User: The target is the plasmid maintenance system killer protein from Micrococcaceae.

Target sequence: MDVSFSSSKLEKVLTSDRELKKKYQMQWVPKIKMRLKELEIAETLEELRHGPGHWHPLTGNLAPMWAGEISGNFRMLVTPGPGGDAAEVTAVTVEDIDDYH

Starting binder: MSEIEEYVEWLAHKKIKKNGSREERLEKLKSLVADVLSFLGEEEKDEAMEAFFKFLERYGHVESVADYLVDMDVITEEEKERFLERYKEYKRRR

In silico complex, binder last:
């Protein structure tokens, strides 16, 4: 998919090995890179539903974002691009990596 | 199935499309394997290599991909020899 970031600061951190290792625990770094690679490789958002990373749509106040697993309660959060159904969505924006409930 | 094994199989499946020539599919797979192995830690790297070898066996490309990974400095010659030895042992048990 087409992958964008919610800010240039976030993009710099998540796409730089040095910045990523400075901000996150060492065990999380491979997981973050795996989640980003999954977003790149998937052709549509729906493909993530049946793939690795336990990607799932969020409900309530966090809708329509999706979450992919990093560690414990920490998730990578993405906002779907235009397209309606997840099978038609071909772009996402990475919003944050955070603990959510 | 482990998380790494599931990850590798999903990625490899996405890159090996029925469309395109066999050579085009192999080049995409080589690039994917090199990229994934370059960002994994040592424990995950070993597990990912085993999963890729099991997948590649179905297509007869294990040695070619291993050579590519050494040429790209993703693995050492010693690592290649170790992985190919495990692969040969795995084939003998089948």
């Amino acid at each position: 998919m087409d992958v964008s970031f919610s800010s240039s600061k976030l993009e710099k951190v998540l796409t730089s090995d040095r910045e990523l290792k400075k901000k996150y625990q060492m065990q999380w770094v491979p997981k973050i890179k795996m989640r980003l690679k999954e977003l790149e490789i998937a052709e549509t958002l729906e493909e993530l539903r049946h793939g690795p990373g336990h990607w799932h749509p969020l409900t309530g106040n966090l809708a329509p974002m999706w979450a992919g697993e990093i560690s414990g309660n920490f998730r990578m959060l993405v906002t779907p691009g235009p397209g309606g159904d997840a099978a038609e969505v071909t772009a996402v924006t990475v919003e944050d990596i955070d603990d959510y409930h | 199935m482990s998380e790494i094994e599931e990850y590798v199989e999903w990625l490899a499946h996405k890159k090996i499309k029925k469309n395109g020539s066999r050579e085009e599919r192999l080049e995409k797979l080589k690039s994917l394997v090199a990229d994934v192995l370059s960002f994994l830690g040592e424990e995950e790297k070993d597990e990912a290599m085993e999963a890729f070898f099991k997948f590649l066996e179905r297509y007869g490309h294990v040695e070619s991909v291993a050579d590519y990974l050494v040429d790209m400095d993703v693995i050492t010659e010693e690592e290649k020899e170790r992985f190919l030895e495990r692969y040969k042992e795995y084939k003998r048990r089948r």

All structures and changes in binding discussed here are computed predictions, not measurements.

The first variant combines D35I and F39Y in the binder's second helix. Asp35 forms a salt bridge with target Lys37, and Phe39 rests against target Lys33, Met34 and Lys37. What happens?

Reply: It scores far below the start, which remains the running best. No reliable bound arrangement emerges. Isoleucine cannot form the salt bridge, and tyrosine adds a hydroxyl that may be hard to bury, so either mutation could be responsible.

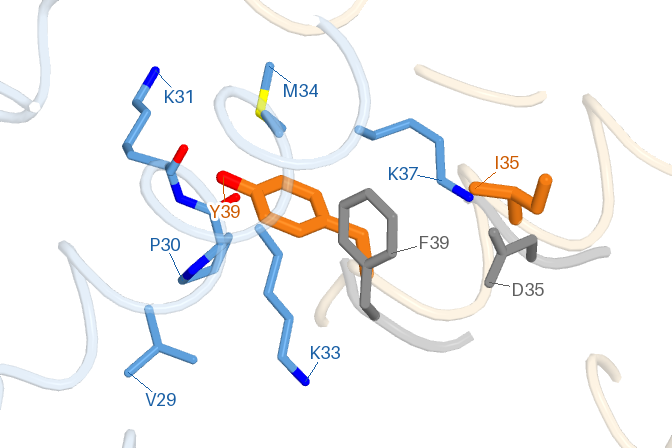
D35I and F39Y are overlaid on the earlier pose near target Lys33, Met34 and Lys37, with old side chains gray, new ones orange and target residues blue. The close-ups each come from a single predicted structure, whose polar contacts are dashed; only those that persist from model to model count as bonds in the text.

User: What about D35E alone, lengthening the acid that pairs with target Lys37?

Reply: The score is essentially unchanged, and the mutation is not kept. Glu35 makes the same salt bridge, suggesting that the flexible lysine accommodates either length.

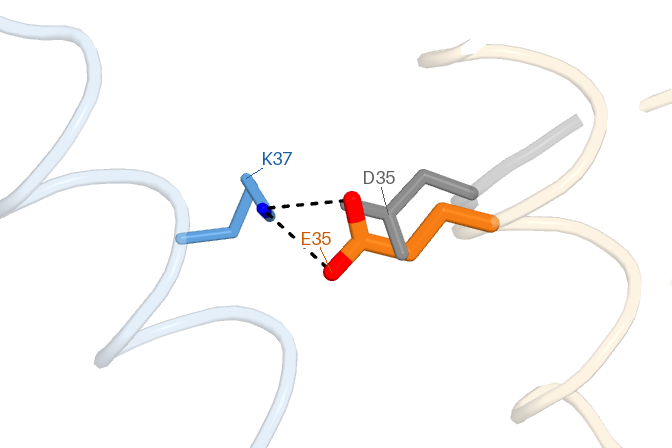
D35E is shown with target Lys37.

User: Trp10, in the binder's first helix, lies against target Glu38, Ile41, Ala42, Gly51 and Pro52. How does W10Q fare?

Reply: The modelled interface deteriorates sharply, and the binder has no dependable placement. Tryptophan's broad ring spans a target helix and neighboring loop residues, a surface that the smaller, polar glutamine probably cannot cover.

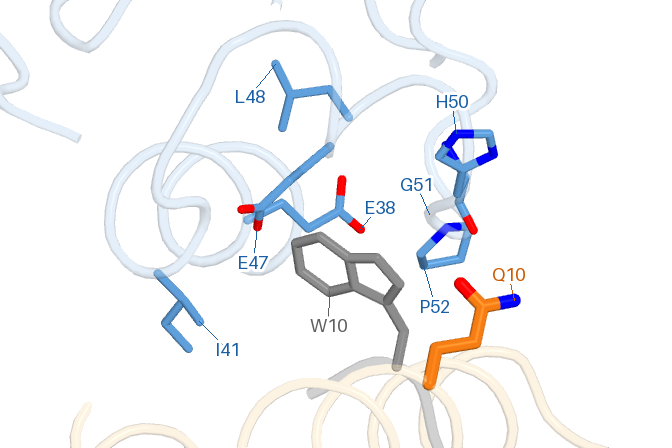
W10Q is shown among target Glu38, Ile41, Gly51 and Pro52.

User: K17H alters a first-helix lysine with no consistent target contact. Does it matter?

Reply: It scores about level with the start and is set aside. His17 finds no lasting partner either. Elsewhere, binder Lys15 gains contact with target Ile41, while binder Tyr7 and Leu40 lose target Pro52 and Met34, respectively.

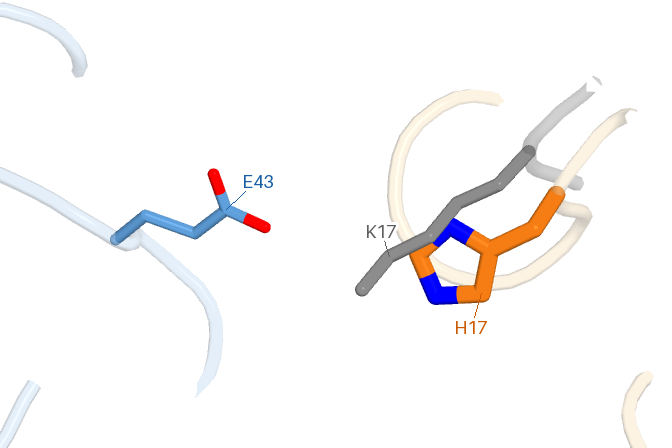
K17H is shown with target Glu43.

User: Next, W10D replaces the ring lying over target Ile41 and Pro52, and L40F changes a binder loop residue touching target Met34. What follows?

Reply: This variant is far inferior by the score, with no trustworthy pose. Aspartate removes the ring and would put negative charge near target Glu38. That is a plausible cause, though this pair does not separate it from L40F.

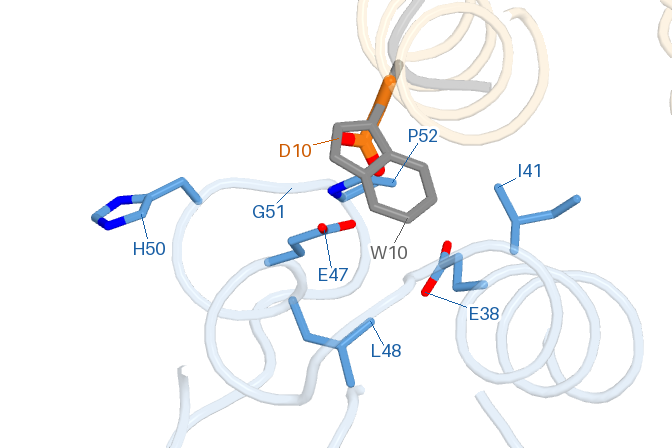
W10D is overlaid on the earlier pose near target Glu38, Ile41 and Pro52.

User: And W10I, putting a nonpolar side chain on that same tryptophan's patch?

Reply: It also scores far below the start and cannot be placed with confidence. Hydrophobicity alone seems insufficient here; the size and flat shape of tryptophan probably matter.

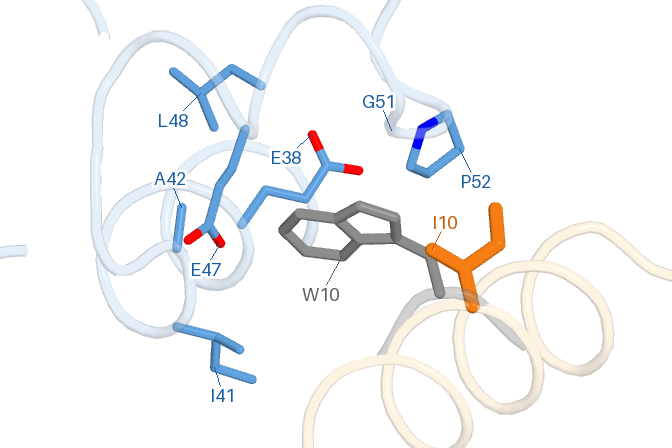
W10I is shown among target Glu38, Ile41, Ala42 and Pro52.

User: E3Y replaces a first-helix glutamate that forms salt bridges with target Lys31 and Arg35. It comes with F39I, replacing the ring against target Lys33, Met34 and Lys37. How do they do?

Reply: The modelled interface improves, and both mutations enter the running best. Tyr3 lies against target Lys31 and Met34, while Ile39 keeps the phenylalanine's partners. Binder Trp10 and Asp35 gain packing with target Leu48 and Lys37, respectively, while binder Ile4 and Glu6 lose target Met34 and Pro52. Nonpolar surfaces may fit better around the methionine, but neither mutation can take sole credit.

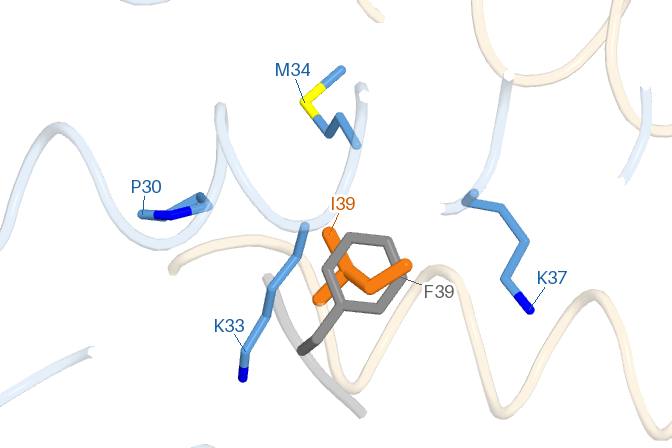
F39I is shown with target Pro30, Lys33, Met34 and Lys37.

User: Now Y3L changes the tyrosine against target Lys31 and Met34, and D35E changes the partner of target Lys37. What is the result?

Reply: The pair scores far below the running best, without a credible bound pose. Since D35E is neutral in the starting design, losing the aromatic ring is the likelier cause, although the background now differs.

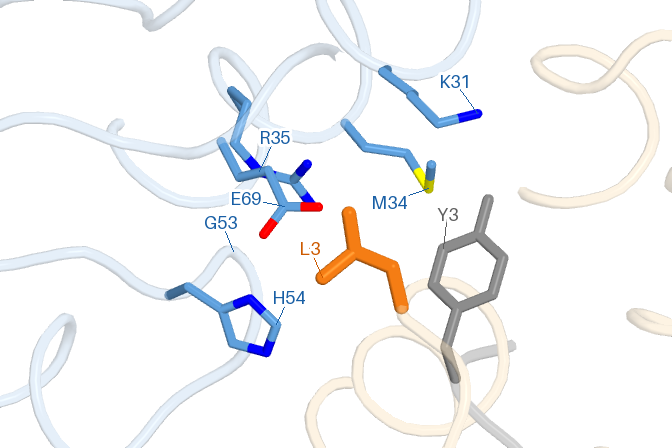
Y3L is shown near target Lys31, Met34 and Arg35.

User: What about K15E with I39V? Binder Lys15, in the first helix, touches target Ile41, and Ile39 touches target Lys33, Met34 and Lys37.

Reply: By the score, this variant is inferior. Glu15 still meets target Ile41, and binder Lys18 gains a hydrogen bond to that residue's backbone, but Val39 retains only target Lys33. Valine's shorter reach may explain the decline, though the charge reversal could contribute.

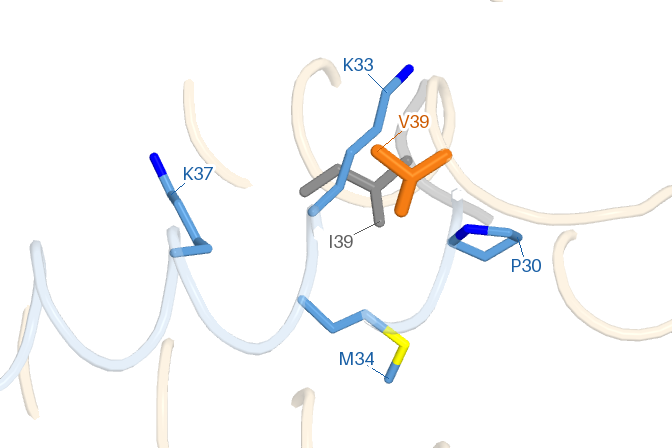
I39V is shown with target Pro30, Lys33, Met34 and Lys37.

User: K14M replaces a first-helix lysine that touches target Ile41 and forms a salt bridge with target Glu47. I39Q accompanies it, at the site beside target Met34. What happens?

Reply: The modelled interface deteriorates greatly, leaving no reliable pose. Methionine gives up the charge pair, and glutamine brings a polar amide into a packing site. Either could be costly.

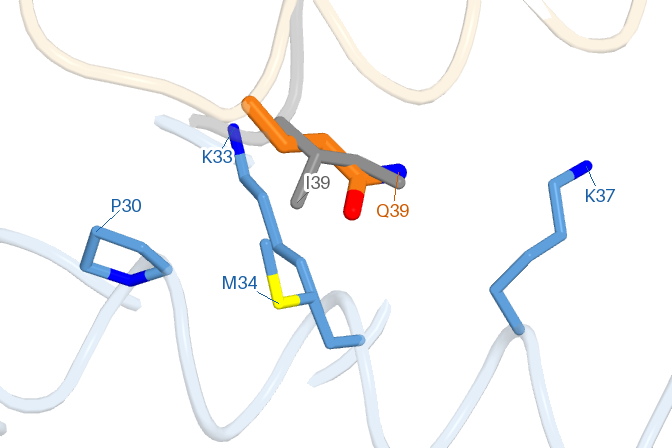
I39Q is shown near target Lys33, Met34 and Lys37.

User: Leu11, in the binder's first helix, sits against target Lys37 and Ile41. How does L11G do together with I39Y, again beside target Met34?

Reply: It scores far below the running best, and its placement is uncertain. Glycine removes the side chain and tends to loosen helices, while tyrosine may fit position 39 poorly. Their effects cannot be separated here.

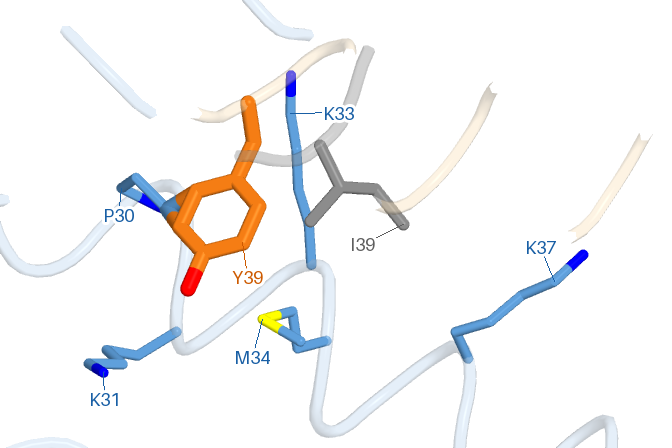
I39Y is shown near target Pro30, Lys33, Met34 and Lys37.

User: What does D35Y do alone? Binder Asp35 both packs against target Lys37 and pairs with its charge.

Reply: The variant is far inferior by the score. Tyr35 still touches the lysine, but the salt bridge is gone. Binder Trp10, Leu11 and Lys14 also lose packing with target Leu48, Lys37 and Glu47, respectively. A bulky neutral ring apparently cannot stand in for the acid.

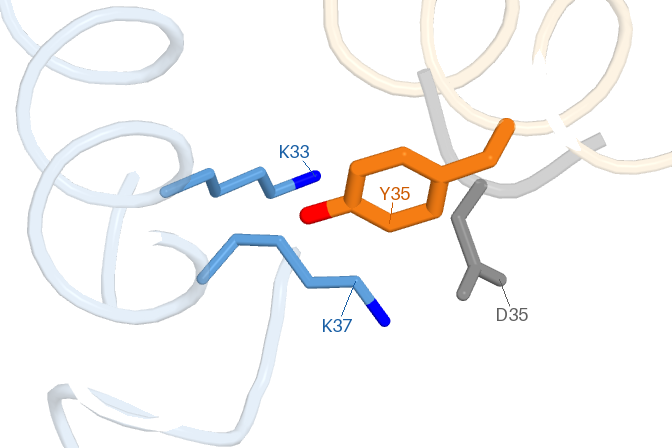
D35Y is shown with target Lys33 and Lys37.

User: And K15V, at the binder lysine resting on target Ile41?

Reply: It scores above the running best and is carried forward. Val15 only grazes target Ile41, and binder Trp10 loses its contact with that residue. Meanwhile, binder Tyr3 gains a hydrogen bond to target Arg35, and binder Ile39 reaches target Pro30. Valine's own contacts do not explain the gain; the binder may settle a little differently.

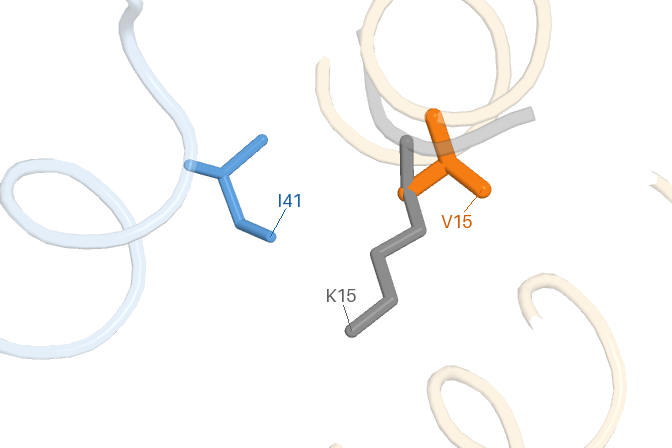
K15V is shown with target Ile41.

User: L11V shortens the leucine against target Lys37 and Ile41. How does that compare?

Reply: The score holds about steady, so Leu11 stays. Val11 keeps target Ile41 but loses target Lys37, suggesting that a smaller nonpolar side chain can suffice.

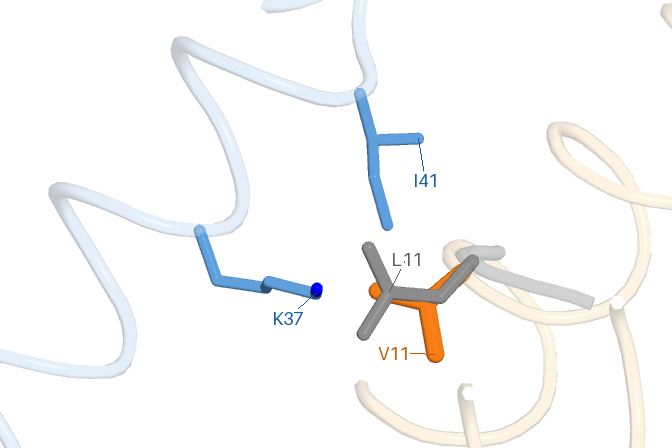
L11V is shown with target Lys37 and Ile41.

User: What about L40F by itself, in the binder loop touching target Met34?

Reply: It roughly ties with the running best and is not adopted. Phe40 still meets the methionine, whose backbone gains a hydrogen bond from binder Tyr7, and binder Val15 packs against target Ile41. However, binder Tyr3 loses its bond to target Arg35, and binder Ile39 loses target Lys37. These shifts may cancel out.

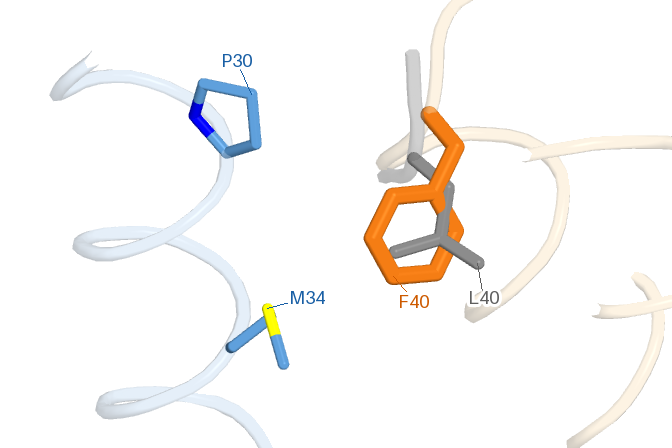
L40F is shown with target Pro30 and Met34.

User: Ser38, in the binder's second helix, only brushes target Lys33. What does S38G do?

Reply: The modelled interface is about as good as before, and serine stays. Gly38 is just as marginal a contact, so the side chain probably contributes little.

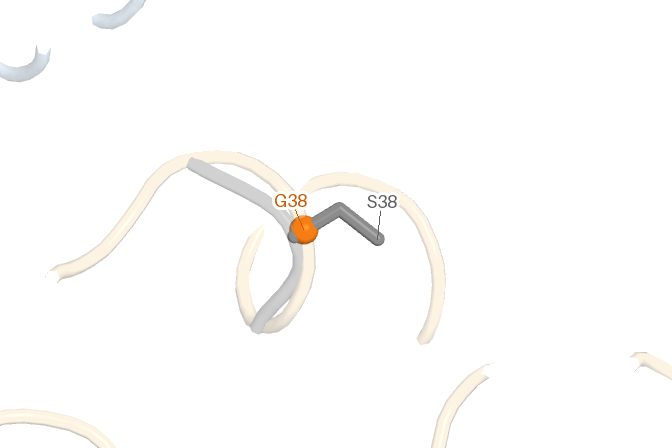
S38G is shown with no target residue near enough to draw.

User: W10K replaces the ring on target Glu38, Ala42, Gly51 and Pro52, while D35W replaces the acid paired with target Lys37. How does this variant fare?

Reply: It scores far below the running best, with no convincing pose. It removes both the broad ring at position 10 and the charge at position 35, and earlier single mutations suggest that each loss could hurt.

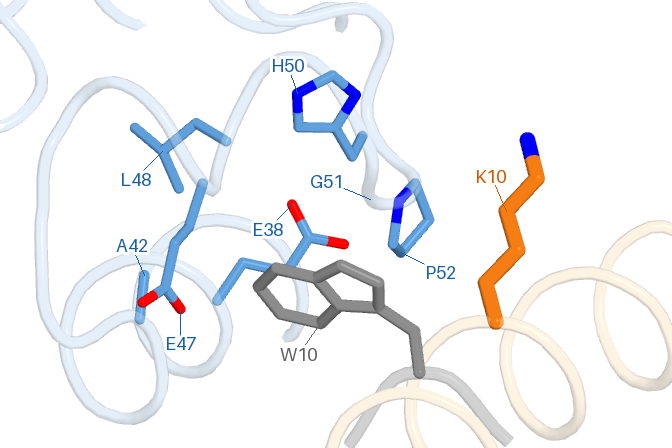
W10K is shown among target Glu38, Ala42, Gly51 and Pro52.

User: K14A trims the lysine that touches target Ile41 and pairs with target Glu47. What is the effect?

Reply: There is little difference by the score, and the running best stands. Ala14 loses the salt bridge and hardly reaches target Ile41, which binder Val15 now packs against. This charge pair seems dispensable, perhaps because water competes for it or the valine compensates.

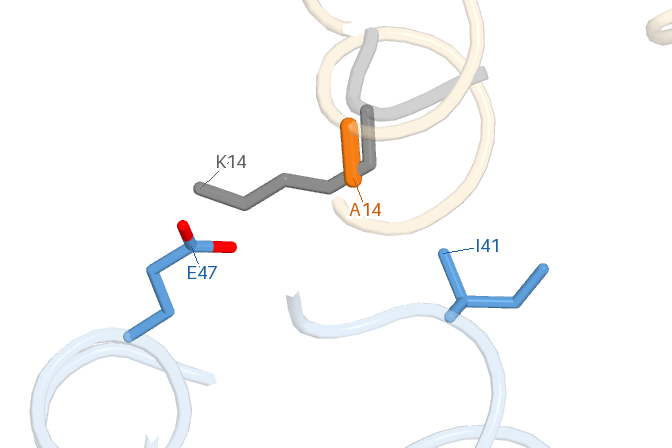
K14A is shown with target Ile41 and Glu47.

User: And L11Y, enlarging the leucine against target Lys37 and Ile41?

Reply: The modelled interface deteriorates severely, and no reliable placement remains. With leucine and valine both tolerated, tyrosine is probably too bulky or too polar for this space.

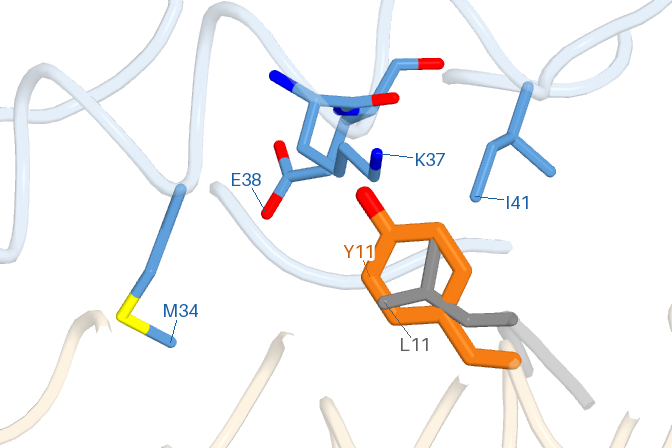
L11Y is shown near target Met34, Lys37, Glu38 and Ile41.

User: Which design is best overall, and what does this target want from a binder?

Reply: The best carries E3Y, K15V and F39I. It scores far above the start, and its interface is predicted with confidence.

Final binder: MSYIEEYVEWLAHKVIKKNGSREERLEKLKSLVADVLSILGEEEKDEAMEAFFKFLERYGHVESVADYLVDMDVITEEEKERFLERYKEYKRRR

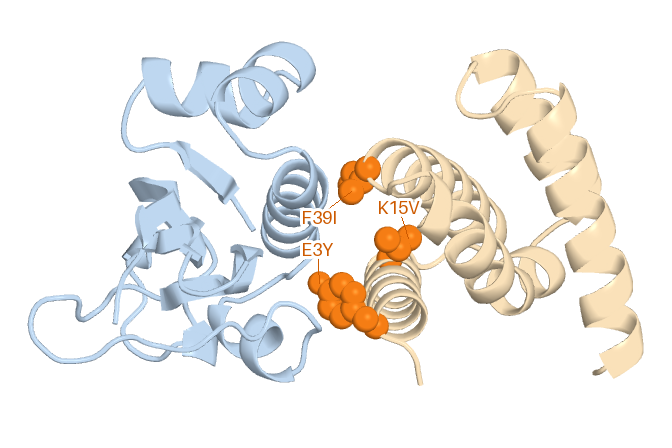
The final complex shows the target in pale blue and the binder in pale orange, with side chains that differ from the start as orange spheres.

The predictions favor aromatic side chains along the binder's first helix. Trp10 covers target Glu38, Ala42, Gly51 and Pro52, and every variant replacing it scores far lower. Tyr3 packs against target Met34 and Pro52 and hydrogen-bonds to target Arg35. Tyr7 meets target Met34, Glu38 and Pro52, though no variant tests it. Binder position 11 suits a modest aliphatic residue, leucine or valine, against target Ile41.

On the second helix, they favor an acid at position 35 facing target Lys37. Isoleucine at 39 fits against target Pro30, Lys33 and Lys37, although its support comes only from paired mutations. In the adjoining loop, position 40 accepts leucine or phenylalanine against target Met34. Valine is preferred to lysine at binder position 15, for unclear reasons, while positions 14, 17 and 38 tolerate the single mutations tried.

For predicted binding, avoid replacing Trp10, removing the charge at 35 or putting tyrosine at 11. With less certainty, also avoid leucine at 3, glycine at 11, and shorter or more polar side chains at 39.